# Editing an antibody Fv against a DUF4326 domain-containing protein

Target, a DUF4326 domain-containing protein: MTPTRIQRRRTKGWRMPDGAIYVGRPTKWGNPFRPVFGDGEWWAQDENDVRYPLLFNNRDEALRKCVSLYWCELVQWTENRFRLPELSGHDLACWCPLDQPCHADVLLELANHEGTADDPQH

Starting Fv, numbered sequentially along each chain: VH: QVQLQESGAGLVKPSETLSLTCGVAGGSESGYVWSWIRQPPGKGLEWIGEIISNGYTKYNPSLKSRVTISVDTSKSQFSLKLSSVTAADTAVYYCARRDRIYGGRPRKDYWGQGTLVTVSS VL: DIQMTQSPSILSASVGDRVTITCRASQSSFSLYAWYQQKPGKAPTLVIYDSSNLASGVPSRFSGTESGTEFTLTISSLQPDDFATYYCQQLNPRSITFGQGTKLEIK

This is the structural model for those sequences.
């Protein structure tokens, strides 16, 4: 298994490597949850600006929850589950720094490992 | 307002197929997860598997070879078939609906009352 | 699969006591965790989801925490209605597993 996560950048001259797939927003692969600081606390917040009712001590904890929600709620993108083979064997690009958890890490695992959730009949 | 009710034979002979249906009253939105859970008398809970309204399934690895879960959205029903049963499959069987948390909503679970299925000659 | 180990198996307590039940995951993961209450002859009911969120209608005397692979359920002032069996649950896209249960009974 050689596919890896790459960080998409805004720097001049950067371009998407051949064969890499961008999986951030607004693609169907984007994580609808993001870490947010408000009212002196860290939160996980959805794409409708609704805060998930948990408080976190720091941004990393909120970010980890956002990735957990993505992983465990992926089934609500039912067509996306059937599309996971499209990602197999490709490097996946997102804006997230490589030293932070990212939903692309979940997609790499799901698309390239046997033992994803049940019987994906295509 | 959502109500779930298990139905099916309460007695099944060894080597036969256990078959249960869960009827759902109220609440019919897509995006919910429909599950079967069992509990042997005096013992803990065991997840059997689940299905999403589009037909995608996920099963307990220890039961996977014997389990089929299906949904009939036109009848507001989902079902469990467990093949080749033994006495170890004697349990109270529950159906349940798990609400997703996407969109910031509180998670809600709805469970049926449970039905005892005994596997005996 | 992630195995969930609960302790204690039986907990004896009095009305008004503060009680804590612990569950440990066999490994770290991005799974979600929950707690259920079950009374004899009845279906389980959700108490806590995502480690620390109260389910709808659950009294504020219930709370949950997560630290690493350790998960707790705390009842700050035990009421008669709280004597029941409690189960922790791990949920992820591959499987759902329950702890073996903790029976909370009157002392």
């Amino acid at each position: 298994m050689t596919p890896t996560r790459i960080q998409r950048r805004r720097t001049k001259g950067w371009r998407m490597p051949d064969g890499a797939i961008y999986v951030g927003r607004p693609t169907k692969w984007g994580n609808p949850f993001r870490p947010v600081f408000g009212d002196g606390e860290w939160w996980a917040q959805d794409e409708n600006d609704v805060r998930y009712p948990l408080l976190f001590n720091n941004r990393d904890e909120a970010l980890r929850k956002c990735v957990s929600l993505y992983w465990c709620e992926l089934v609500q993108w039912t067509e996306n589950r059937f599309r996971l083979p499209e990602l197999s064997g490709h490097d996946l690009a997102c804006w997230c720094p490589l030293d932070q958890p990212c939903h692309a890490d979940v997609l790499l695992e799901l698309a390239n490992h046997e033992g994803t959730a049940d019987d994906p009949q295509h | 307002q959502v109500q779930l009710q298990e139905s099916g034979a309460g007695l099944v002979k060894p080597s036969e197929t256990l078959s249960l249906t869960c009827g759902v009253a109220g609440g019919s939105e897509s995006g919910y997860v429909w599950s079967w859970i069992r509990q042997p008398p005096g013992k803990g809970l065991e997840w059997i598997g689940e299905i999403i309204s589009n037909g995608y399934t996920k099963y307990n690895p220890s039961l996977k070879s014997r389990v089929t879960i299906s949904v009939d959205t036109s009848k507001s029903q989902f079902s469990l078939k467990l093949s080749s049963v033994t006495a170890a499959d004697t349990a109270v069987y529950y159906c349940a609906r798990r609400d997703r948390i996407y969109g910031g909503r509180p998670r809600k679970d709805y469970w049926g009352q449970g039905t005892l299925v005994t596997v005996s000659s | 699969d992630i195995q969930m180990t609960q302790s204690p198996s039986i907990l004896s307590a009095s009305v008004g006591d503060r009680v804590t039940i612990t569950c440990r995951a066999s490994q770290s993961s991005f799974s979600l965790y929950a707690w259920y209450q079950q009374k004899p002859g009845k279906a389980p009911t959700l108490v806590i989801y995502d480690s620390s969120n109260l389910a709808s209608g659950v009294p504020s005397r219930f709370s949950g925490t997560e630290s690493g692979t350790e998960f707790t359920l705390t009842i700050s002032s035990l009421q008669p209605d709280d004597f029941a069996t409690y189960y922790c649950q791990q949920l992820n896209p591959r499987s759902i597993t329950f702890g073996q249960g903790t029976k909370l009974e009157i002392k």

All structures and effects on binding here are computed by a predictive model, not measured.

## Step 1

Problem: VL F30 rests against target R64, V67, S68, W71 and P101, while VL N92 and P93 also meet target W71. What does VL F30Q+N92L+P93Y do?

Solution: Predicted binding is greatly reduced, and no reliable complex emerges. Disturbed packing around target W71 is a plausible cause.

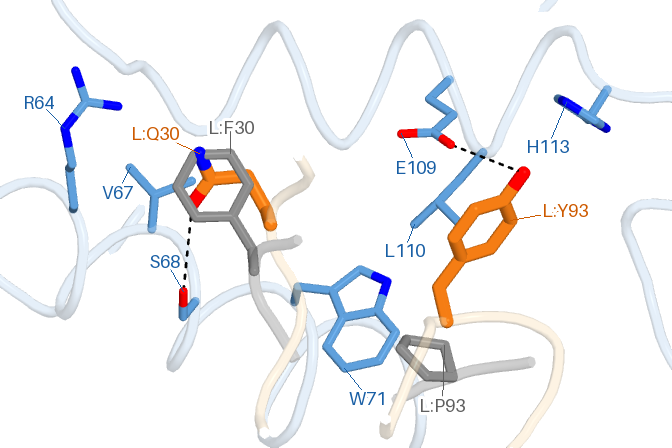
VL F30Q+P93Y near target R64 and W71, with old side chains gray, new ones orange and target residues blue. These views use one predicted model apiece and draw its polar contacts as dashes; the description keeps to bonds found in a majority of the models.

## Step 2

Problem: VL F30, L32 and P93 together cover target W71 and C72, and framework VL Y49 grazes target Y52. How does VL F30L+L32I+Y49V+P93A fare?

Solution: It ranks far lower, with its placement uncertain. Hydrophobic character alone seems insufficient, so shape may matter too.

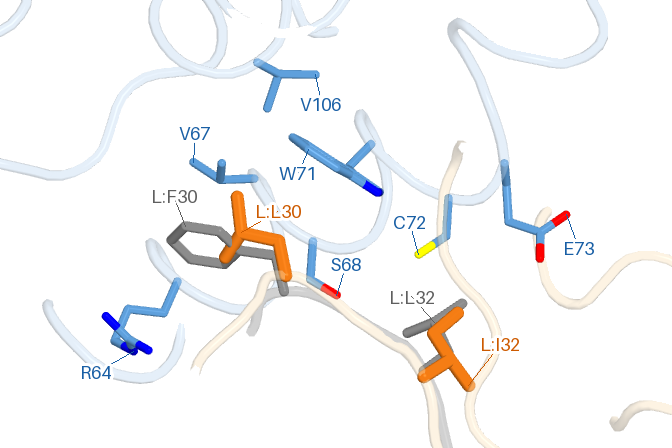
VL F30L+L32I beside target S68, W71 and C72.

## Step 3

Problem: VH K58 brushes target D118, and VL P93, in CDR-L3, sits against target W71 and C72. What follows from VH K58R + VL P93W?

Solution: Predicted binding is sharply reduced, leaving no trustworthy contacts. Replacing rigid proline with bulky tryptophan may distort the loop, though the VH edit could contribute.

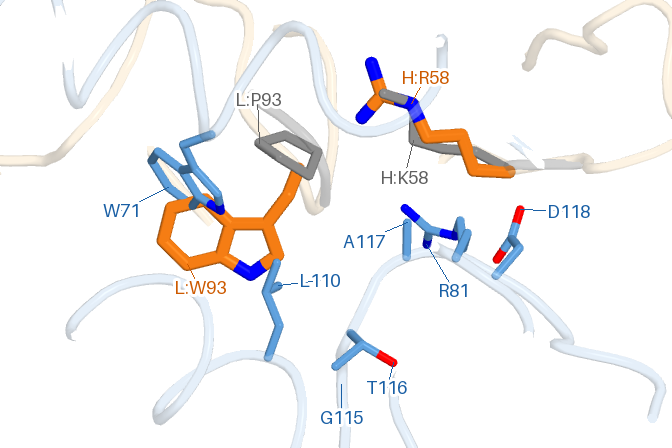
VL P93W + VH K58R laid onto the earlier design's pose, near target W71 and D118.

## Step 4

Problem: VH W34, VH D109 and VL Y33 make no lasting target contact, and VL S52 skims target L54. Where does VH W34Y+D109E + VL Y33F+S52N rank?

Solution: About level, so the start remains the best design so far. VL N52 now leans on target L54, while VH Y102 loses its hydrogen bond to target E47. Gains and losses may cancel.

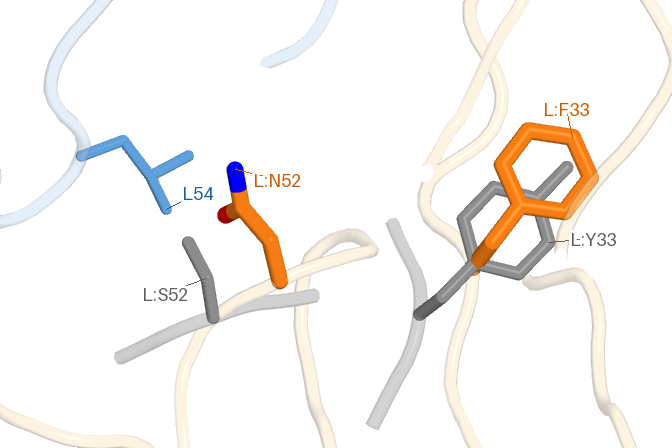
VL S52N+Y33F with target L54.

## Step 5

Problem: VH Y56 lies against target R81 and A117, VH K58 near target D118, VH I101 against target Y52 and E73, and VL P93 against target W71. What about VH Y56W+K58H+I101E + VL P93I?

Solution: The variant ranks far lower and cannot be placed reliably. The glutamate may repel target E73, and losing the proline could add to the cost.

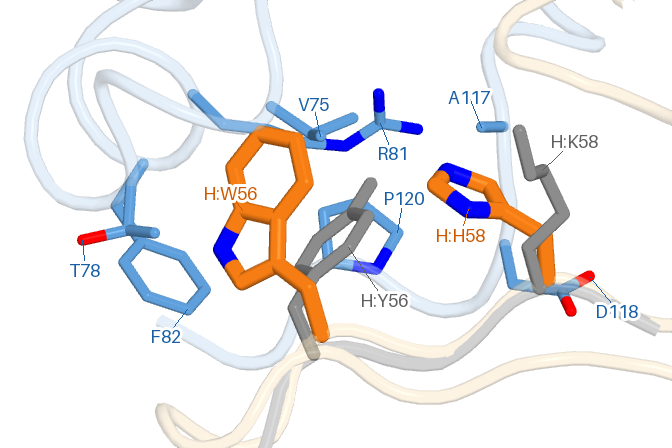
VH Y56W+K58H laid onto the earlier design's pose, near target R81 and D118.

## Step 6

Problem: VH Y102 contacts target F33 and E47. VL D50 hydrogen-bonds to target Y52, which VL Y49 grazes, and VL N92 meets target W71. What does VH Y102V + VL Y49F+D50N+N92G do?

Solution: Predicted binding is essentially unchanged, and the edits are dropped. VH V102 loses contact, and VL N50 packs without the hydrogen bond. Those interactions appear dispensable here, or are offset by new packing elsewhere.

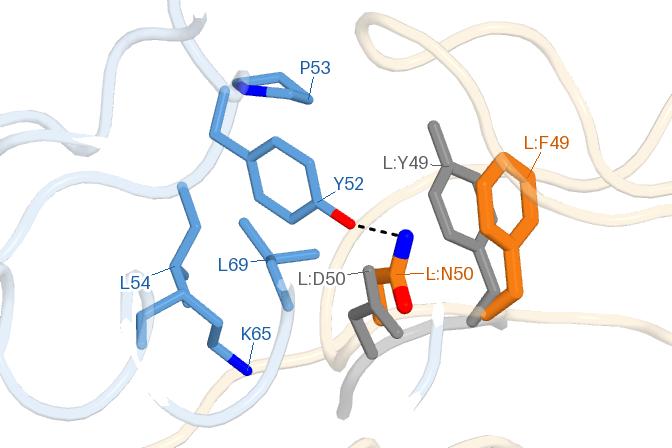
VL D50N+Y49F near target Y52, P53 and K65.

## Step 7

Problem: VH I52 has no steady target partner, while VL L32 and P93 both touch target C72. How does VH I52T + VL L32I+P93Q compare?

Solution: It ranks far lower, without a dependable binding mode. Flexible, polar glutamine may be a poor substitute for the proline ring, although that edit is not isolated.

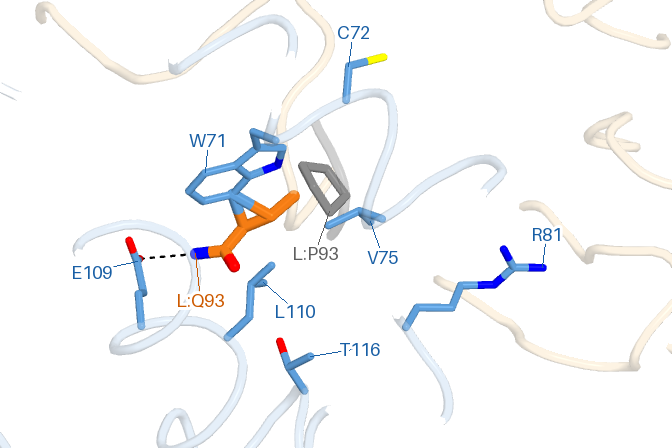
VL P93Q beside target W71 and C72.

## Step 8

Problem: In CDR-L1, VL F30 lies along the target helix from R64 to W71, and VL S31 lightly touches target S68, W71 and C72. What happens with VL F30T+S31F?

Solution: Predicted binding is strongly reduced, and the complex is uncertain. Threonine probably covers too little of the helix, or the neighboring new ring crowds it.

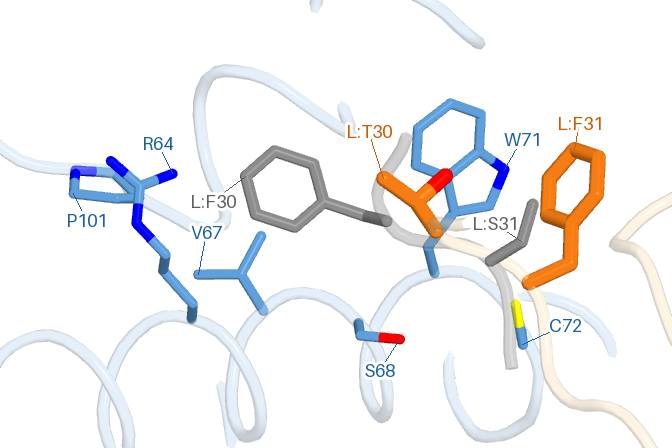
VL F30T+S31F near target V67, S68 and W71.

## Step 9

Problem: VH G103, in CDR-H3, skims target F33, D46 and V50, and VL N92 rests on target W71. What comes of VH G103M + VL N92D?

Solution: Predicted binding is improved, making this the best design so far. VH M103 only brushes target Y52, as VL D92 does target W71, which explains little. The benefit may be indirect: VL S29, L32 and P93 gain contacts with target R64, S68 and Q76, respectively.

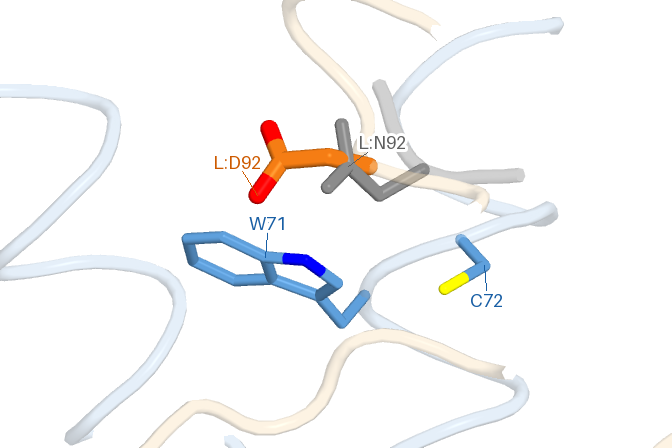
VL N92D beside target W71 and C72.

## Step 10

Problem: VL D50 now grazes target L54 and K65, while VL R94 forms a salt bridge with target E109 and touches target W71 and H113. Where does VL D50K+R94S land?

Solution: Far lower in rank, with no reliable placement. Lysine may repel target K65, and serine is probably too short to replace arginine's packing.

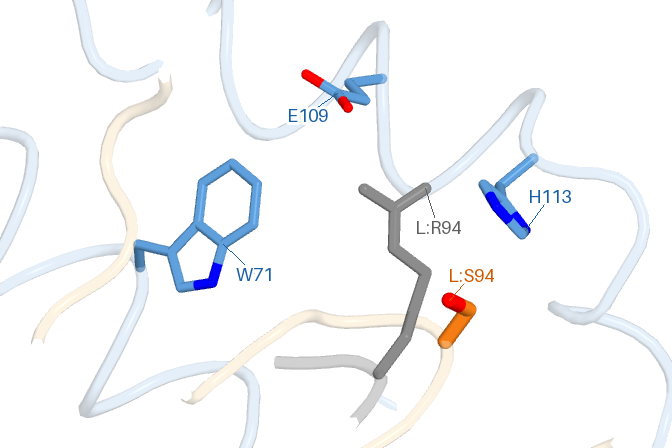
VL R94S near target W71, E109 and H113.

## Step 11

Problem: VH Y56, in CDR-H2, contacts target W77, T78, E79, R81 and F82, and VL L32 meets target S68 and C72. What does VH Y56Q + VL L32S do?

Solution: Predicted binding is reduced. VH Q56 keeps only target F82, and VL S32 hardly reaches target C72. Smaller polar side chains likely bury less surface at both sites.

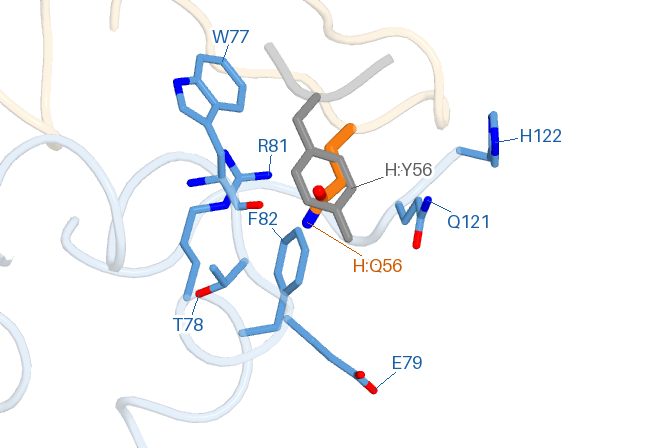
VH Y56Q near target W77, R81 and F82.

## Step 12

Problem: VH I52 touches target W77, and VL F30 nestles among target R64, V67, W71 and P101. How does VH I52V + VL F30Y fare?

Solution: The rank is about the same, and neither edit is kept. Valine retains its contact, and tyrosine also reaches target V106, while CDR-L3 loses some packing. Both conservative edits seem tolerated.

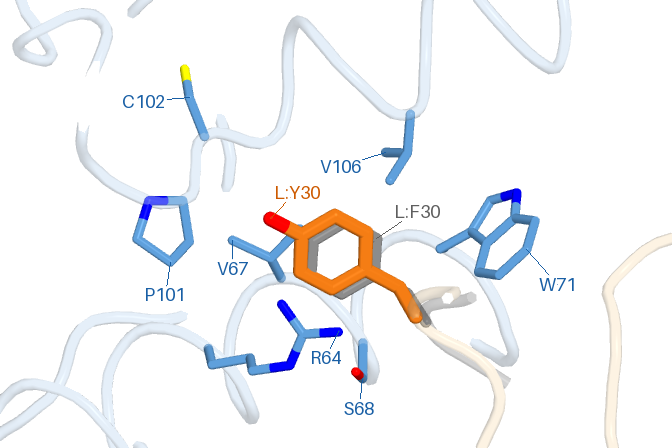
VL F30Y among target R64, W71 and V106.

## Step 13

Problem: VH G55 has no stable contact, VL F30 sits by target V67 and P101, and VL R94 pairs with target E109. What follows from VH G55D + VL F30Y+R94I?

Solution: It ranks higher and becomes the best design so far. In a shifted pose, VH D55 forms a salt bridge with target R81, VL Y30 hydrogen-bonds to target D105 and the C102 backbone, and VL I94 lies against target E109, L110 and H113. Since VL F30Y brings no evident gain in step 12, the other edits or the combination probably matter.

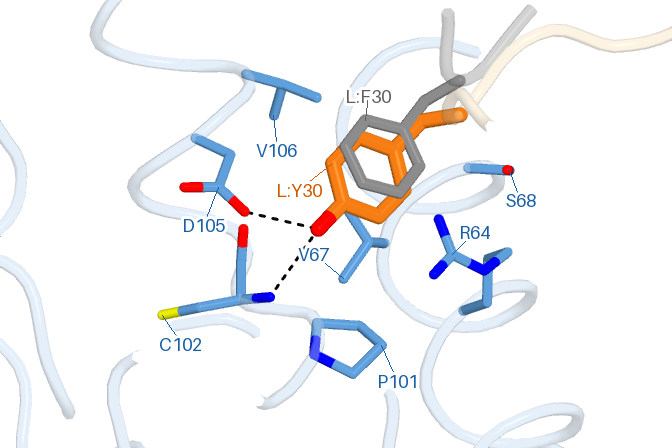
VL F30Y near target P101, C102 and D105.

## Step 14

Problem: VH R100 forms a salt bridge with target E73, VL S29 brushes target R64, and VL P93 and I94 both meet target E109 and L110. What about VH R100A + VL S29I+P93I+I94Y?

Solution: Predicted binding is greatly reduced. The pose moves, and VL I93 and Y94 sit against target W71 and L110, while VH A100 touches only target W77. Losing the salt bridge, the proline's rigidity or both may be responsible.

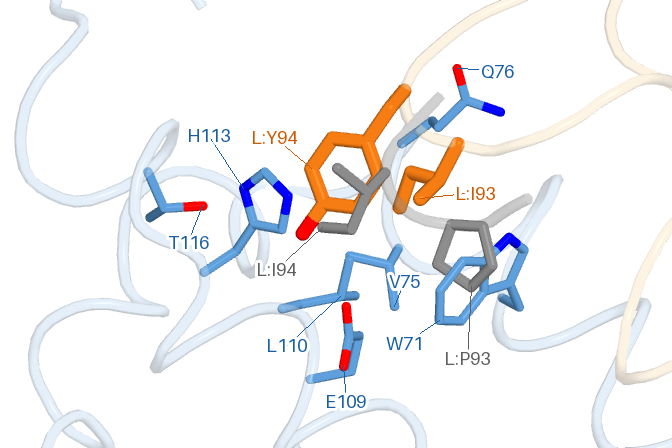
VL P93I+I94Y near target W71, L110 and H113.

## Step 15

Problem: VH Y32 grazes target W77, and VL D50, in CDR-L2, now forms a salt bridge with target K65. Where does VH Y32F + VL D50R rank?

Solution: Much lower. VH F32 settles on target W77 and VL R50 pairs with target E73, but the binder shifts and several VH contacts go. The charge reversal may favor a poorer overall fit despite its new salt bridge.

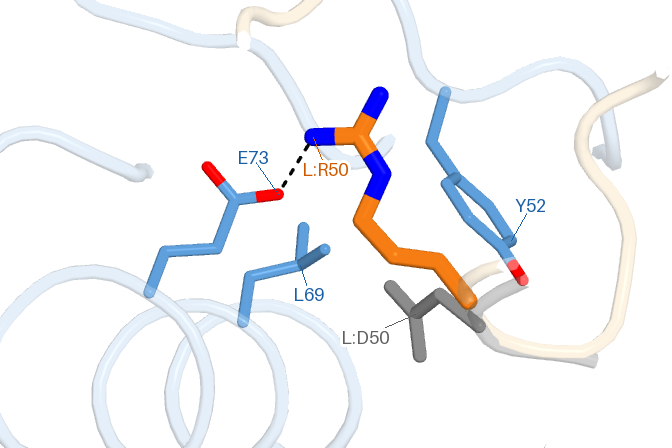
VL D50R near target Y52 and E73, with the old binder laid onto the new pose.

## Step 16

Problem: VH Y56 leans on target Q76 and R81, VH K58 hydrogen-bonds to target Q76, and VL N53 skims target L54. What does VH Y56R+K58R + VL N53E do?

Solution: Predicted binding is reduced. None of the new side chains makes firm contact. The lost ring and hydrogen bond are likely costs, as is positive charge near target R81.

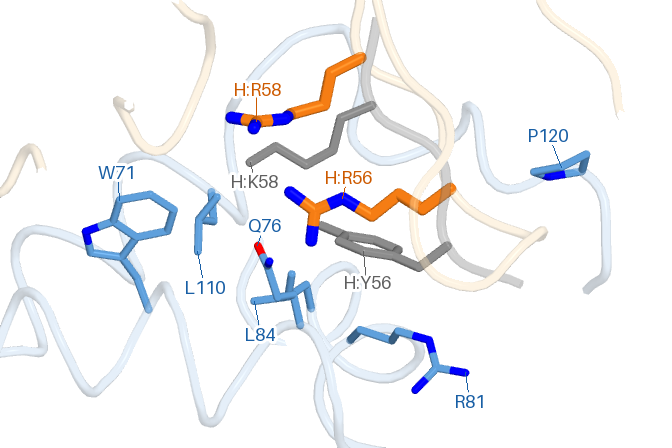
VH Y56R+K58R near target Q76 and R81.

## Step 17

Problem: VH D55 pairs with target R81, and VH Y102 touches target Y52 and E73. VL L32 meets target S68, W71 and C72, and VL I94 meets target E109, L110 and H113. How does VH D55G+Y102I + VL L32F+I94Y compare?

Solution: It ranks higher, and all its edits are kept. In a shifted pose, VL F32 spans target K65, S68, L69 and C72, VL Y94 adds a hydrogen bond to target E109, and VH I102 rests on target E73 and L74. Together these may outweigh the salt bridge lost at VH 55.

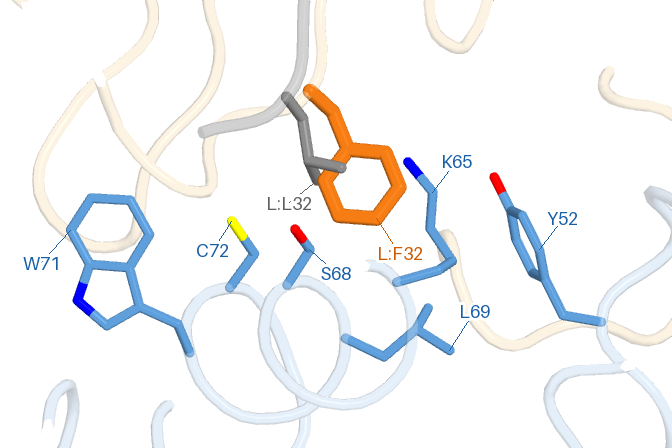
VL L32F near target K65, S68, L69 and C72.

## What the target wants from a binder

The best design overall comes from step 17 and ranks far higher than the start, carrying VH Y102I+G103M + VL F30Y+L32F+N92D+R94Y: VH: QVQLQESGAGLVKPSETLSLTCGVAGGSESGYVWSWIRQPPGKGLEWIGEIISNGYTKYNPSLKSRVTISVDTSKSQFSLKLSSVTAADTAVYYCARRDRIIMGRPRKDYWGQGTLVTVSS VL: DIQMTQSPSILSASVGDRVTITCRASQSSYSFYAWYQQKPGKAPTLVIYDSSNLASGVPSRFSGTESGTEFTLTISSLQPDDFATYYCQQLDPYSITFGQGTKLEIK

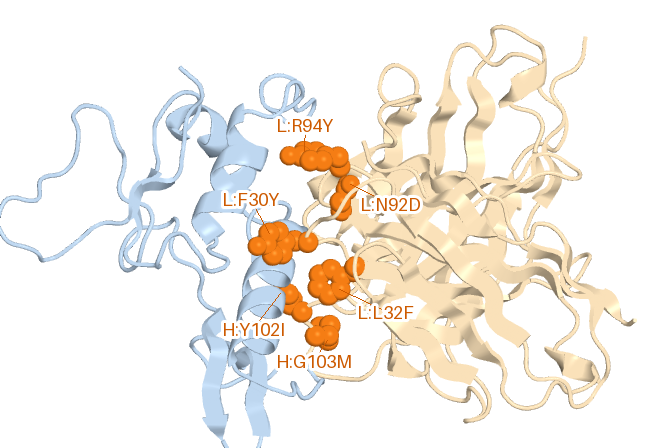
The final complex, with the target pale blue, the binder pale orange and side chains that differ from the start as orange spheres.

The predictions favor aromatic rings at VL 30 and 32 against the target helix from R64 to C72, and proline at VL 93 beside target W71. At VL 94, they favor a large side chain covering target E109, L110 and H113, which need not be charged. Aspartate at VL 50 suits target Y52 and K65.

In the modelled complex, VH Y56 covers target W77, T78 and F82, while VH R98 and R100 supply positive charge for target E73. VH M103 and VL D92 are favored as a pair, for reasons that remain unclear.

The predictions disfavor replacing VL P93 or VH Y56, losing the ring at VL 30, and placing positive charge at VL 50. Because every step combines edits, these preferences are inferences from the pattern across variants.